Q: The target is 3-oxoacyl-[acyl-carrier protein] reductase from Nonomuraea solani.

Target sequence: MMRQIYQRYGRLDALVINAGVHEAGLLGMTRHESVSRLFEVNAIGATHTLQAALRLLRRGTNPAIVLISSVMGRAGGPGQAVYSATKAALIGLTLAAAKELGPAGVRVNAVAPGYIETDMLATLDDQARATTVAATPLGRLGSPDDVAQAVTFLLSPGARFITGQVLGVDGGLVP

Starting minibinder: SHRELTDAEAARLDRAIRRKARENDVPLSDTDVKLGVNIIRYFAAQDLRNSLVVFARNGKTLIVALIDGRITLDVIGPND

Predicted starting complex, target first:
Amino acid sequence: MMRQIYQRYGRLDALVINAGVHEAGLLGMTRHESVSRLFEVNAIGATHTLQAALRLLRRGTNPAIVLISSVMGRAGGPGQAVYSATKAALIGLTLAAAKELGPAGVRVNAVAPGYIETDMLATLDDQARATTVAATPLGRLGSPDDVAQAVTFLLSPGARFITGQVLGVDGGLVP
Amino acid sequence: SHRELTDAEAARLDRAIRRKARENDVPLSDTDVKLGVNIIRYFAAQDLRNSLVVFARNGKTLIVALIDGRITLDVIGPND
């Protein structure tokens, strides 16, 4: 991975890591293969991507990284334990990487999106959606644009003194 | 100077990401694709010249890159 990224891109100013698949499951009912896959994609995949990009980022102008976590990585939820664990791993990775890479001028932050409108209706019934909206102080689900705005701010010069942070993008769902 | 993607260019990027993901068995949700498109639009508008949005799935990595004003799509497999 590292050699191929280095040969193809040369240098990087910004990196967004969206290493994640979602699978719900109750503890005791989640197959070992599903547990292994969730960790392999979400946690290990993000770590490999970060490590592969470091030499390119050190050559960048005002280099910055954003990892896509989830509100589940901070709050958890019933039926979301394994997924939540994998997204929590990204928080730990963000905090440690920010401290380690700060001396090289590389900023590292995460966003923790809440429930995002789009094809989420395939995983939420009408009552679950209504319950989530009612519990959200801003009174709606988020959109992909809400997340993209937060991500690009954290990568912008306006965030030049922001590193090691996990920014919730959830309309206040998780304080 | 910044360079904004038009709505038509963003729609073409959306379709290109979905095609690349499908051809390479990289499962992306509608949210993943729309997030990637919007991030690239904002990178272009902010003149962030060498930027990657990376989707790691099934041991493969789909990369949406903005490099020197050009948008490219790559897939790096398990052993690549």
């Amino acid at each position: 991975m590292m050699r191929q990224i280095y040969q193809r891109y040369g240098r990087l100013d910004a990196l967004v890591i969206n290493a994640g698949v979602h699978e719900a499951g109750l503890l005791g009912m989640t197959r070992h293969e599903s547990v292994s896959r969730l960790f392999e994609v979400n946690a290990i995949g993000a770590t490999h991507t970060l490590q592969a990009a470091l030499r390119l980022l050190r050559r960048g102008t005002n280099p910055a990284i954003v990892l896509i976590s989830s509100v589940m990585g901070r709050a958890g939820g019933p039926g979301q334990a394994v997924y939540s664990a994998t997204k929590a791993a990204l928080i730990g990775l963000t905090l440690a990487a920010a401290k380690e890479l700060g001396p090289a001028g590389v900023r590292v932050n995460a966003v923790a999106p809440g429930y995002i409108e789009t094809d989420m209706l395939a995983t939420l019934d009408d009552q679950a959606r209504a319950t989530t909206v009612a519990a959200t102080p801003l009174g709606r689900l988020g959109s992909p644009d809400d997340v993209a705005q937060a991500v690009t701010f954290l990568l912008s010069p306006g965030a030049r003194f922001i590193t090691g942070q996990v920014l919730g993008v959830d309309g206040g769902l998780v304080p | 100077s910044h360079r904004e993607l038009t709505d038509a260019e963003a729609a073409r990027l959306d379709r290109a990401i979905r095609r690349k993901a499908r051809e390479n068995d990289v499962p992306l949700s509608d949210t993943d694709v729309k997030l990637g498109v919007n991030i690239i639009r904002y990178f272009a508008a902010q003149d962030l010249r060498n930027s990657l949005v990376v989707f790691a799935r099934n041991g493969k990595t789909l990369i949406v890159a903005l490099i020197d004003g050009r948008i490219t799509l790559d897939v790096i497999g398990p052993n690549d």

A: Every structure and binding outcome here is a computer prediction, not a measurement.

Q: What does Ser51→Ile/Leu52→Ala do in the binder's first strand? Ser51 grazes target Ala14, and Leu52 rests against target Tyr9, Leu12 and Leu15.

A: Predicted affinity rises. Ile51 packs against target Ala14, while Ala52 keeps the Leu12 contact and the backbone hydrogen bonds to target Ala14 and Val16. Better nonpolar cover beside these paired strands may explain the gain, though neither replacement is isolated. Both carry forward in the incumbent, the best design so far.

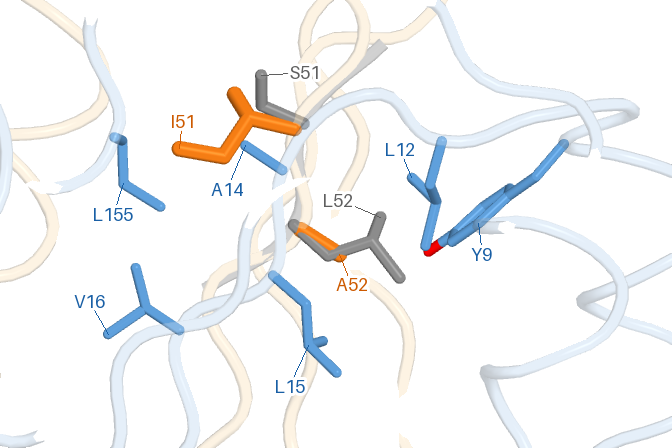
Ser51→Ile/Leu52→Ala near target Tyr9, Leu12 and Ala14, with old side chains gray, new ones orange and target residues blue. Each close-up shows one of several predicted models, with close polar atoms joined by dashes; only those that persist from model to model count as bonds in the text.

Q: What about Ile39→Phe/Asn50→His? Ile39, in the binder's second helix, touches target Val16, Ala148 and Val151. Asn50, in a loop, touches target Leu12 and hydrogen-bonds to the Arg11 backbone, while its own backbone pairs with target Asp13 and Ala14.

A: The predicted loss is large. Phe39 keeps the same partners and His50 still bonds to target Arg11, but binder Phe43 loses target Ala14, and binder Ala56 loses its backbone bond to target Asn18. The bulkier rings may shift how the binder sits.

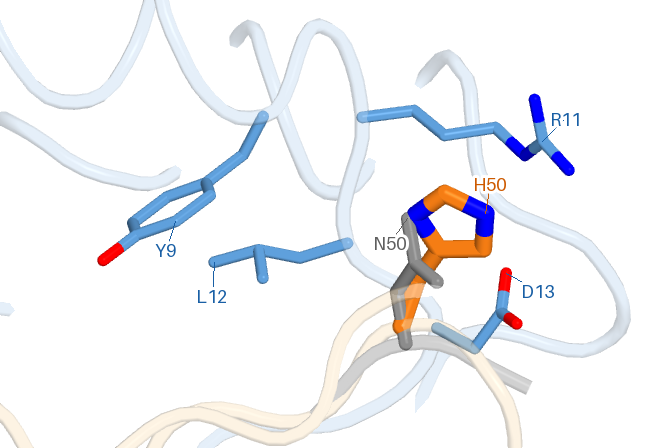
Asn50→His beside target Arg11, Leu12 and Asp13.

Q: And Lys34→Arg/Arg49→Ser? In the binder's helix, Lys34 leans on target Pro144; in its loop, Arg49 touches target Asp13 and bonds to the Leu155 backbone.

A: Predicted affinity holds about steady, so the incumbent stays. Arg34 keeps the proline contact, while Ser49 hardly reaches target Asp13 and loses the bond. The long side chain at 49 seems dispensable here.

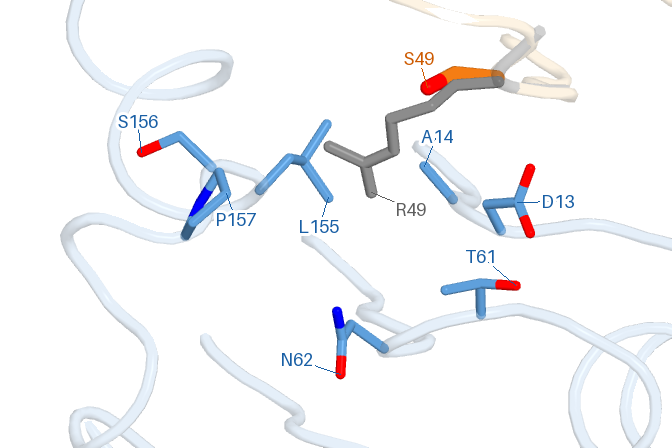
Arg49→Ser near target Asp13 and Leu155.

Q: How does Val54→Thr/Phe55→Val fare? Binder Val54 pairs through its backbone with target Val16 and Asn18 and touches Thr49. Binder Phe55 lies against target Asn18.

A: It comes out level in the prediction. Thr54 retains valine's contacts and adds a hydrogen bond to the target's Val16 backbone, while Val55 only brushes Asn18. Both are beta-branched residues that suit a strand, which may preserve the pairing.

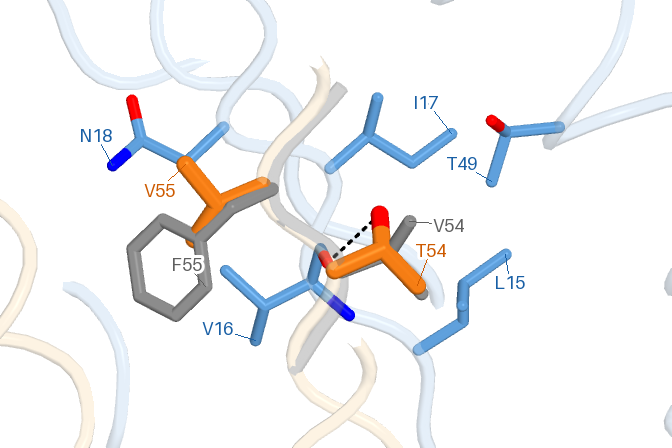
Val54→Thr/Phe55→Val alongside target Val16, Asn18 and Thr49.

Q: What happens with Val54→Asn/Ile67→Tyr? Binder Val54 sits against target Thr49, and Ile67, in the binder's second strand, against target Tyr9.

A: The modelled interaction gets weaker. Asn54 keeps the strand pairing and bonds to target Tyr6, and Tyr67 bonds to the target's Tyr9 backbone. These additions may not repay the cost of burying a polar amide or fitting a larger ring.

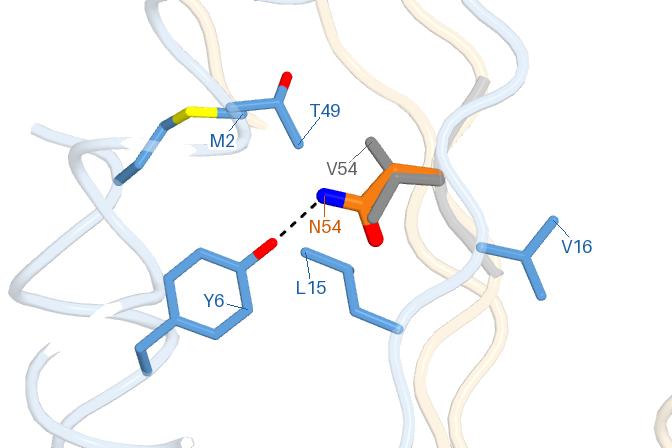
Val54→Asn near target Tyr6, Val16 and Thr49.

Q: What about Asp30→Ala/Ala56→Arg? Asp30, in the binder's helix, touches target Thr118 near the like-charged Asp119. Binder Ala56 touches target Ala19 and makes backbone bonds to Asn18 and Gly20.

A: There is little predicted change. Ala30 removes the repulsion but makes scant contact. Arg56 reaches target Gly45 and forms a salt bridge with Glu40, yet loses the backbone bonds, so gains and losses may cancel.

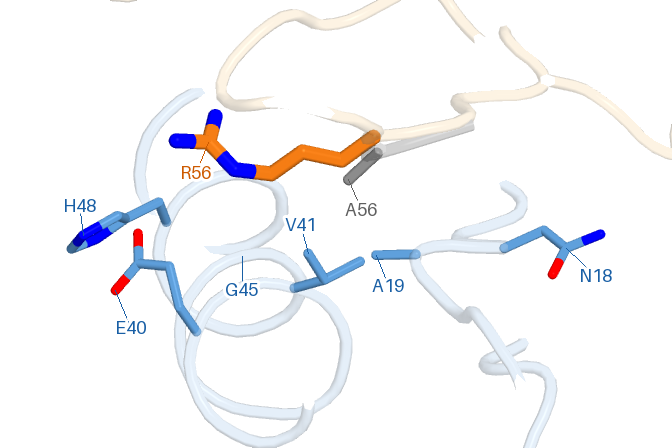
Ala56→Arg near target Ala19, Glu40 and Gly45.

Q: And Ala52→Leu/Pro78→Trp? Binder Ala52 touches target Leu12 from the paired strand, and Pro78, near the binder's end, has no lasting contact.

A: Predicted affinity barely moves. Leu52 regains target Tyr9, and Trp78 spreads over target Met1, Glu40, Gly45 and His48, while binder Ala56 loses its bond to target Gly20. Extra surface is evidently not enough. Leucine's return suggests that alanine at 52 is not essential, though the tryptophan could mask a cost.

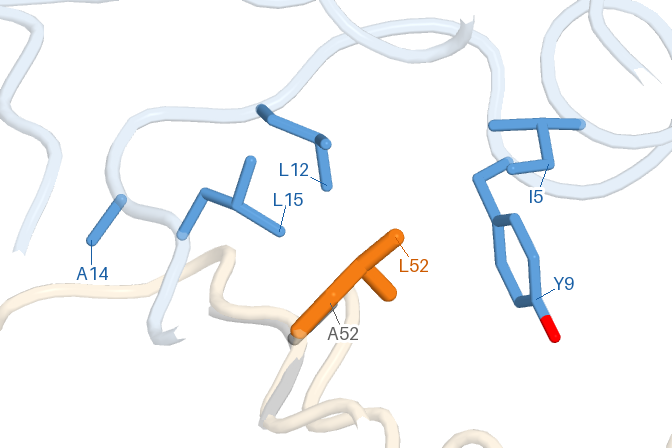
Ala52→Leu beside target Tyr9, Leu12 and Leu15.

Q: How about Asn38→Arg/Asn50→Leu? Asn38, in the binder's helix, hydrogen-bonds to target Asp145, and binder Asn50 to the target's Arg11 backbone.

A: This design comes out behind in the prediction. Arg38 makes a salt bridge with target Asp145 and touches Ala148, while binder Tyr42 loses contact with both. Leu50 keeps the backbone pairing but has no polar group for target Arg11. Either the lost loop bond or crowding along the helix could be responsible.

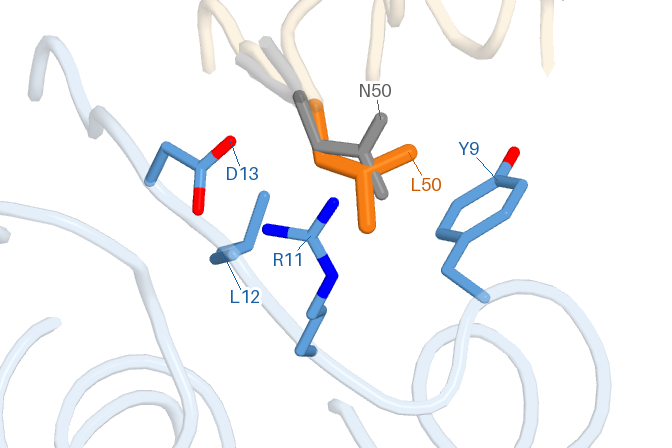
Asn50→Leu beside target Arg11, Leu12 and Asp13.

Q: What does Asp32→Asn/Ile51→Phe do? Asp32, in the binder's helix, hydrogen-bonds to target Asn18, and binder Ile51 covers target Ala14.

A: Predicted affinity falls. Asn32 bonds to the backbone of target Asn18 and Gly20, and Phe51 still meets Ala14. However, binder Phe55 and Ala56 lose their hold on target Asn18, and binder Asn50 its bond to target Arg11. The strand may be settling less favorably.

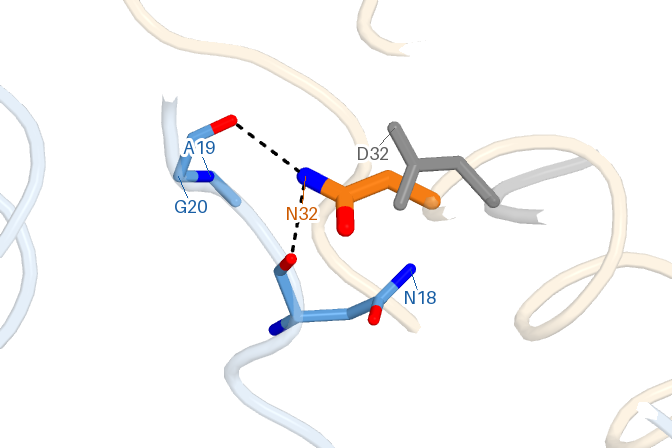
Asp32→Asn beside target Asn18, Ala19 and Gly20.

Q: What about Asn50→His/Phe55→Asp? Binder Asn50 bonds to the target's Arg11 backbone, and binder Phe55 covers target Asn18.

A: The result is a predicted loss. His50 preserves the loop's bonds and Asp55 bonds to target Asn18, but binder Ala56 loses its backbone pairing. Aspartate is a poor strand former and may fray this end. Histidine, present in an earlier predicted loss too, may also contribute.

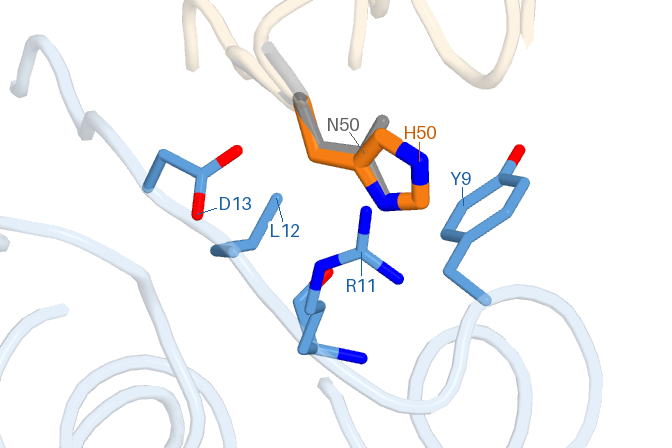
Asn50→His near target Tyr9, Arg11 and Asp13.

Q: And Lys34→Arg/Leu35→Met, in the binder's helix? Lys34 touches target Pro144, and Leu35 nestles among target Ile68, Val147 and Ala148.

A: The modelled interaction stays much the same. Arg34 keeps target Pro144, and Met35 keeps Val147 and Ala148 but misses Ile68. A flexible nonpolar chain appears to be an adequate stand-in for leucine.

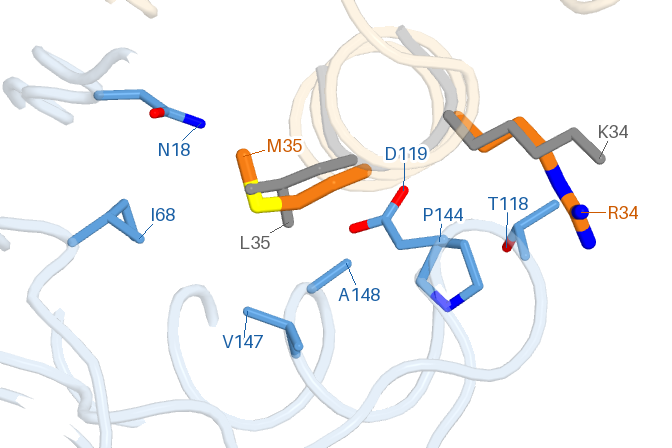
Lys34→Arg/Leu35→Met facing target Ile68, Pro144, Val147 and Ala148.

Q: What comes of Asp30→Ala/Lys34→Arg? Binder Asp30 touches target Thr118 close to the negative Asp119, and binder Lys34 meets target Pro144.

A: No clear gain or loss is predicted. Ala30 only skims target Thr118, and Arg34 adds a salt bridge to Asp119. The charges match better, but water may compete for them at this edge, leaving little net benefit.

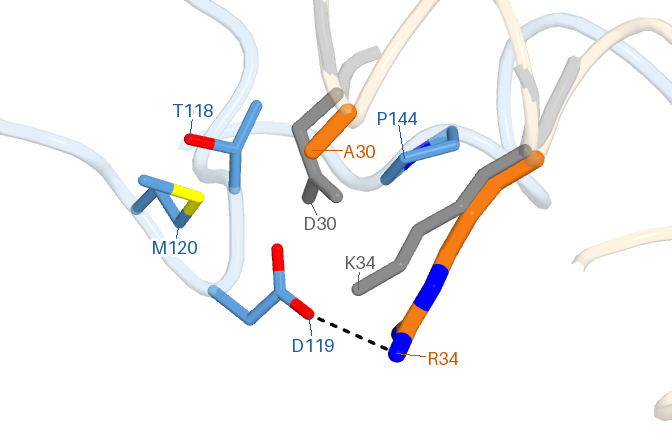
Asp30→Ala/Lys34→Arg near target Thr118, Asp119 and Pro144.

Q: How does Ala56→Leu/Ile67→Glu fare? Binder Ala56 touches target Ala19 and pairs with Asn18 and Gly20, while binder Ile67 rests on target Tyr9.

A: Predicted affinity is essentially unchanged. Leu56 reaches target Gly45 and Ala46 but gives up the Gly20 bond. Glu67 keeps target Tyr9 and forms a salt bridge with Arg8. Binder Asp32 loses its bond to target Asn18, so this may be an even exchange.

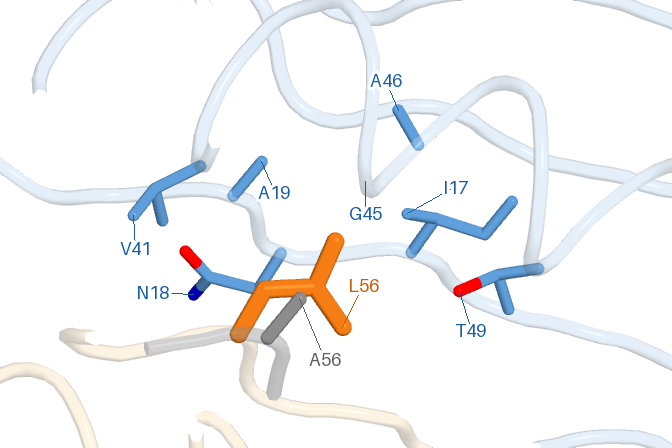
Ala56→Leu near target Ala19, Gly45 and Ala46.

Q: What about Arg49→Glu/Val54→Phe? Binder Arg49 contacts target Asp13 and the Leu155 backbone, and binder Val54 contacts target Thr49.

A: The design ties with the incumbent in the prediction. Glu49 hardly meets target Asp13 and drops the Leu155 bond. Phe54 keeps the strand pairing and extends to target Ile5 and Leu15. There seems to be room for a ring, though any benefit could be offset at 49.

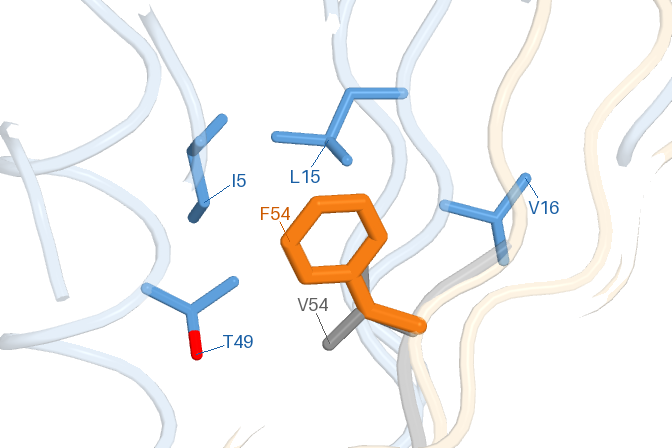
Val54→Phe among target Ile5, Leu15 and Thr49.

Q: And Asn50→Met/Val53→Ser? Binder Asn50 bonds with target Arg11, Asp13 and Ala14, and binder Val53 lies against target Val16.

A: Predicted affinity decreases. Met50 touches target Ala14 but loses all of asparagine's hydrogen bonds, and Ser53 scarcely reaches target Val16. Binder Phe43 and Ile51 also leave target Ala14. A rearranged loop and thinner nonpolar packing are both plausible causes.

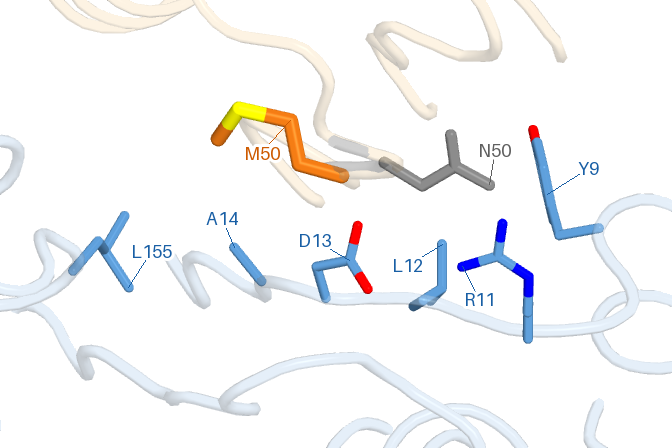
Asn50→Met near target Arg11, Asp13 and Ala14.

Q: What does Phe43→Trp/Ile51→Gln do? Phe43, in the binder's helix, touches target Ala14, Thr152 and Leu155, and binder Ile51 also meets target Ala14.

A: It falls behind the incumbent in the prediction. Trp43 retains only target Leu155, while Gln51 stays against Ala14. The larger ring may fit poorly, and glutamine brings a polar group to a largely nonpolar patch.

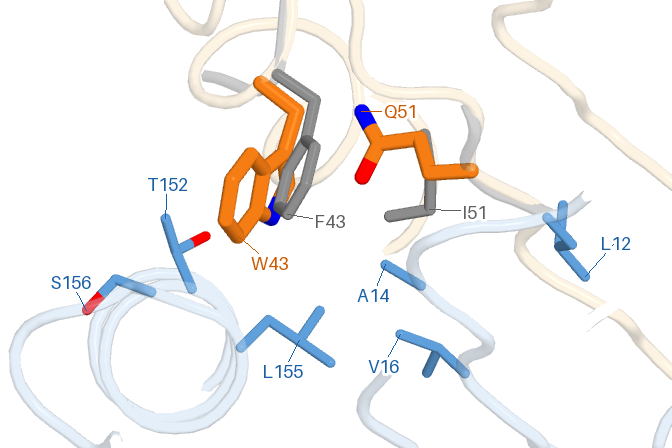
Phe43→Trp/Ile51→Gln around target Ala14, Thr152 and Leu155.

Q: How about Tyr42→Thr/Leu48→Arg? Tyr42, in the binder's helix, hydrogen-bonds to target Asp145 and Gln149 and touches Ala148 and Thr152. Leu48, in the binder's loop, has no persistent contact.

A: Predicted affinity increases, making this the incumbent. Thr42 keeps only target Thr152, and Arg48 finds no steady partner. Binder Arg49 now touches target Thr61 and bonds to its backbone, while binder Ala56 loses its backbone bonds. The loop may settle better, but the contacts do not clearly explain the gain or assign it to either replacement.

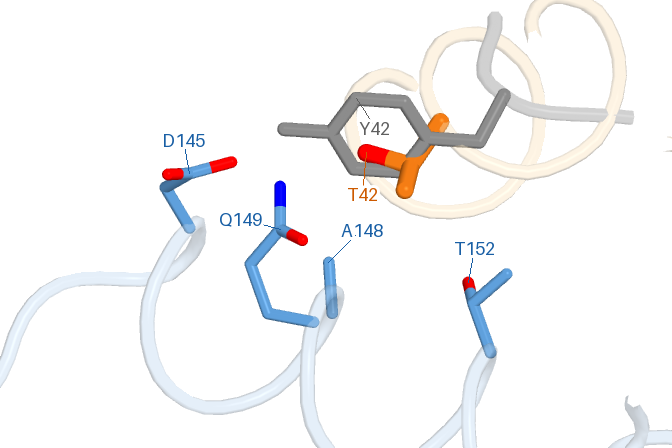
Tyr42→Thr facing target Asp145, Ala148, Gln149 and Thr152.

Q: Which design is best overall?

A: That one, which carries Tyr42→Thr/Leu48→Arg/Ser51→Ile/Leu52→Ala. It comes out ahead of the start in the prediction, with a confidently modelled interface.

Final minibinder: SHRELTDAEAARLDRAIRRKARENDVPLSDTDVKLGVNIIRTFAAQDRRNIAVVFARNGKTLIVALIDGRITLDVIGPND

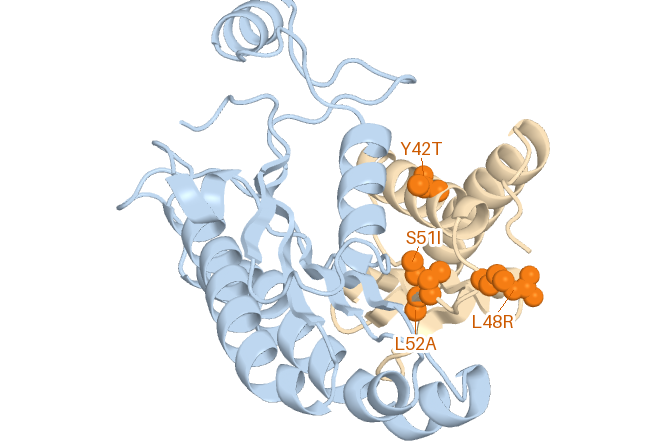
The whole final complex, with the target pale blue, the binder pale orange and side chains that differ from the start as orange spheres.

Q: What does this target want from a binder?

A: The predictions favor a strand whose backbone, at binder positions 50 to 54, pairs with the target from Asp13 to Asn18. They favor asparagine at 50, since every design replacing it loses predicted affinity, then isoleucine at 51 and valine at 53, over target Ala14 and Val16. Position 52 accepts alanine or leucine, and 54 accepts valine, threonine or phenylalanine.

Beside the strand, they favor nonpolar helix residues at binder positions 35, 39 and 43, covering the target's patch around Val16, Ala148, Val151 and Leu155. Leucine or methionine suits 35, isoleucine 39 and phenylalanine 43. Threonine suffices at 42, at least alongside Arg48. Binder Ile63, Ala65 and Ile67 cover target Tyr9 throughout the step from starting to final design.

The predictions argue against larger rings at binder positions 39, 43 and 51, and against Gln51, Ser53, Asn54 or Asp55 in the strand, although each appears only with a second replacement. Designs with added salt bridges show no predicted gain, so preserving the strand pairing and a close nonpolar fit looks more useful than adding contacts.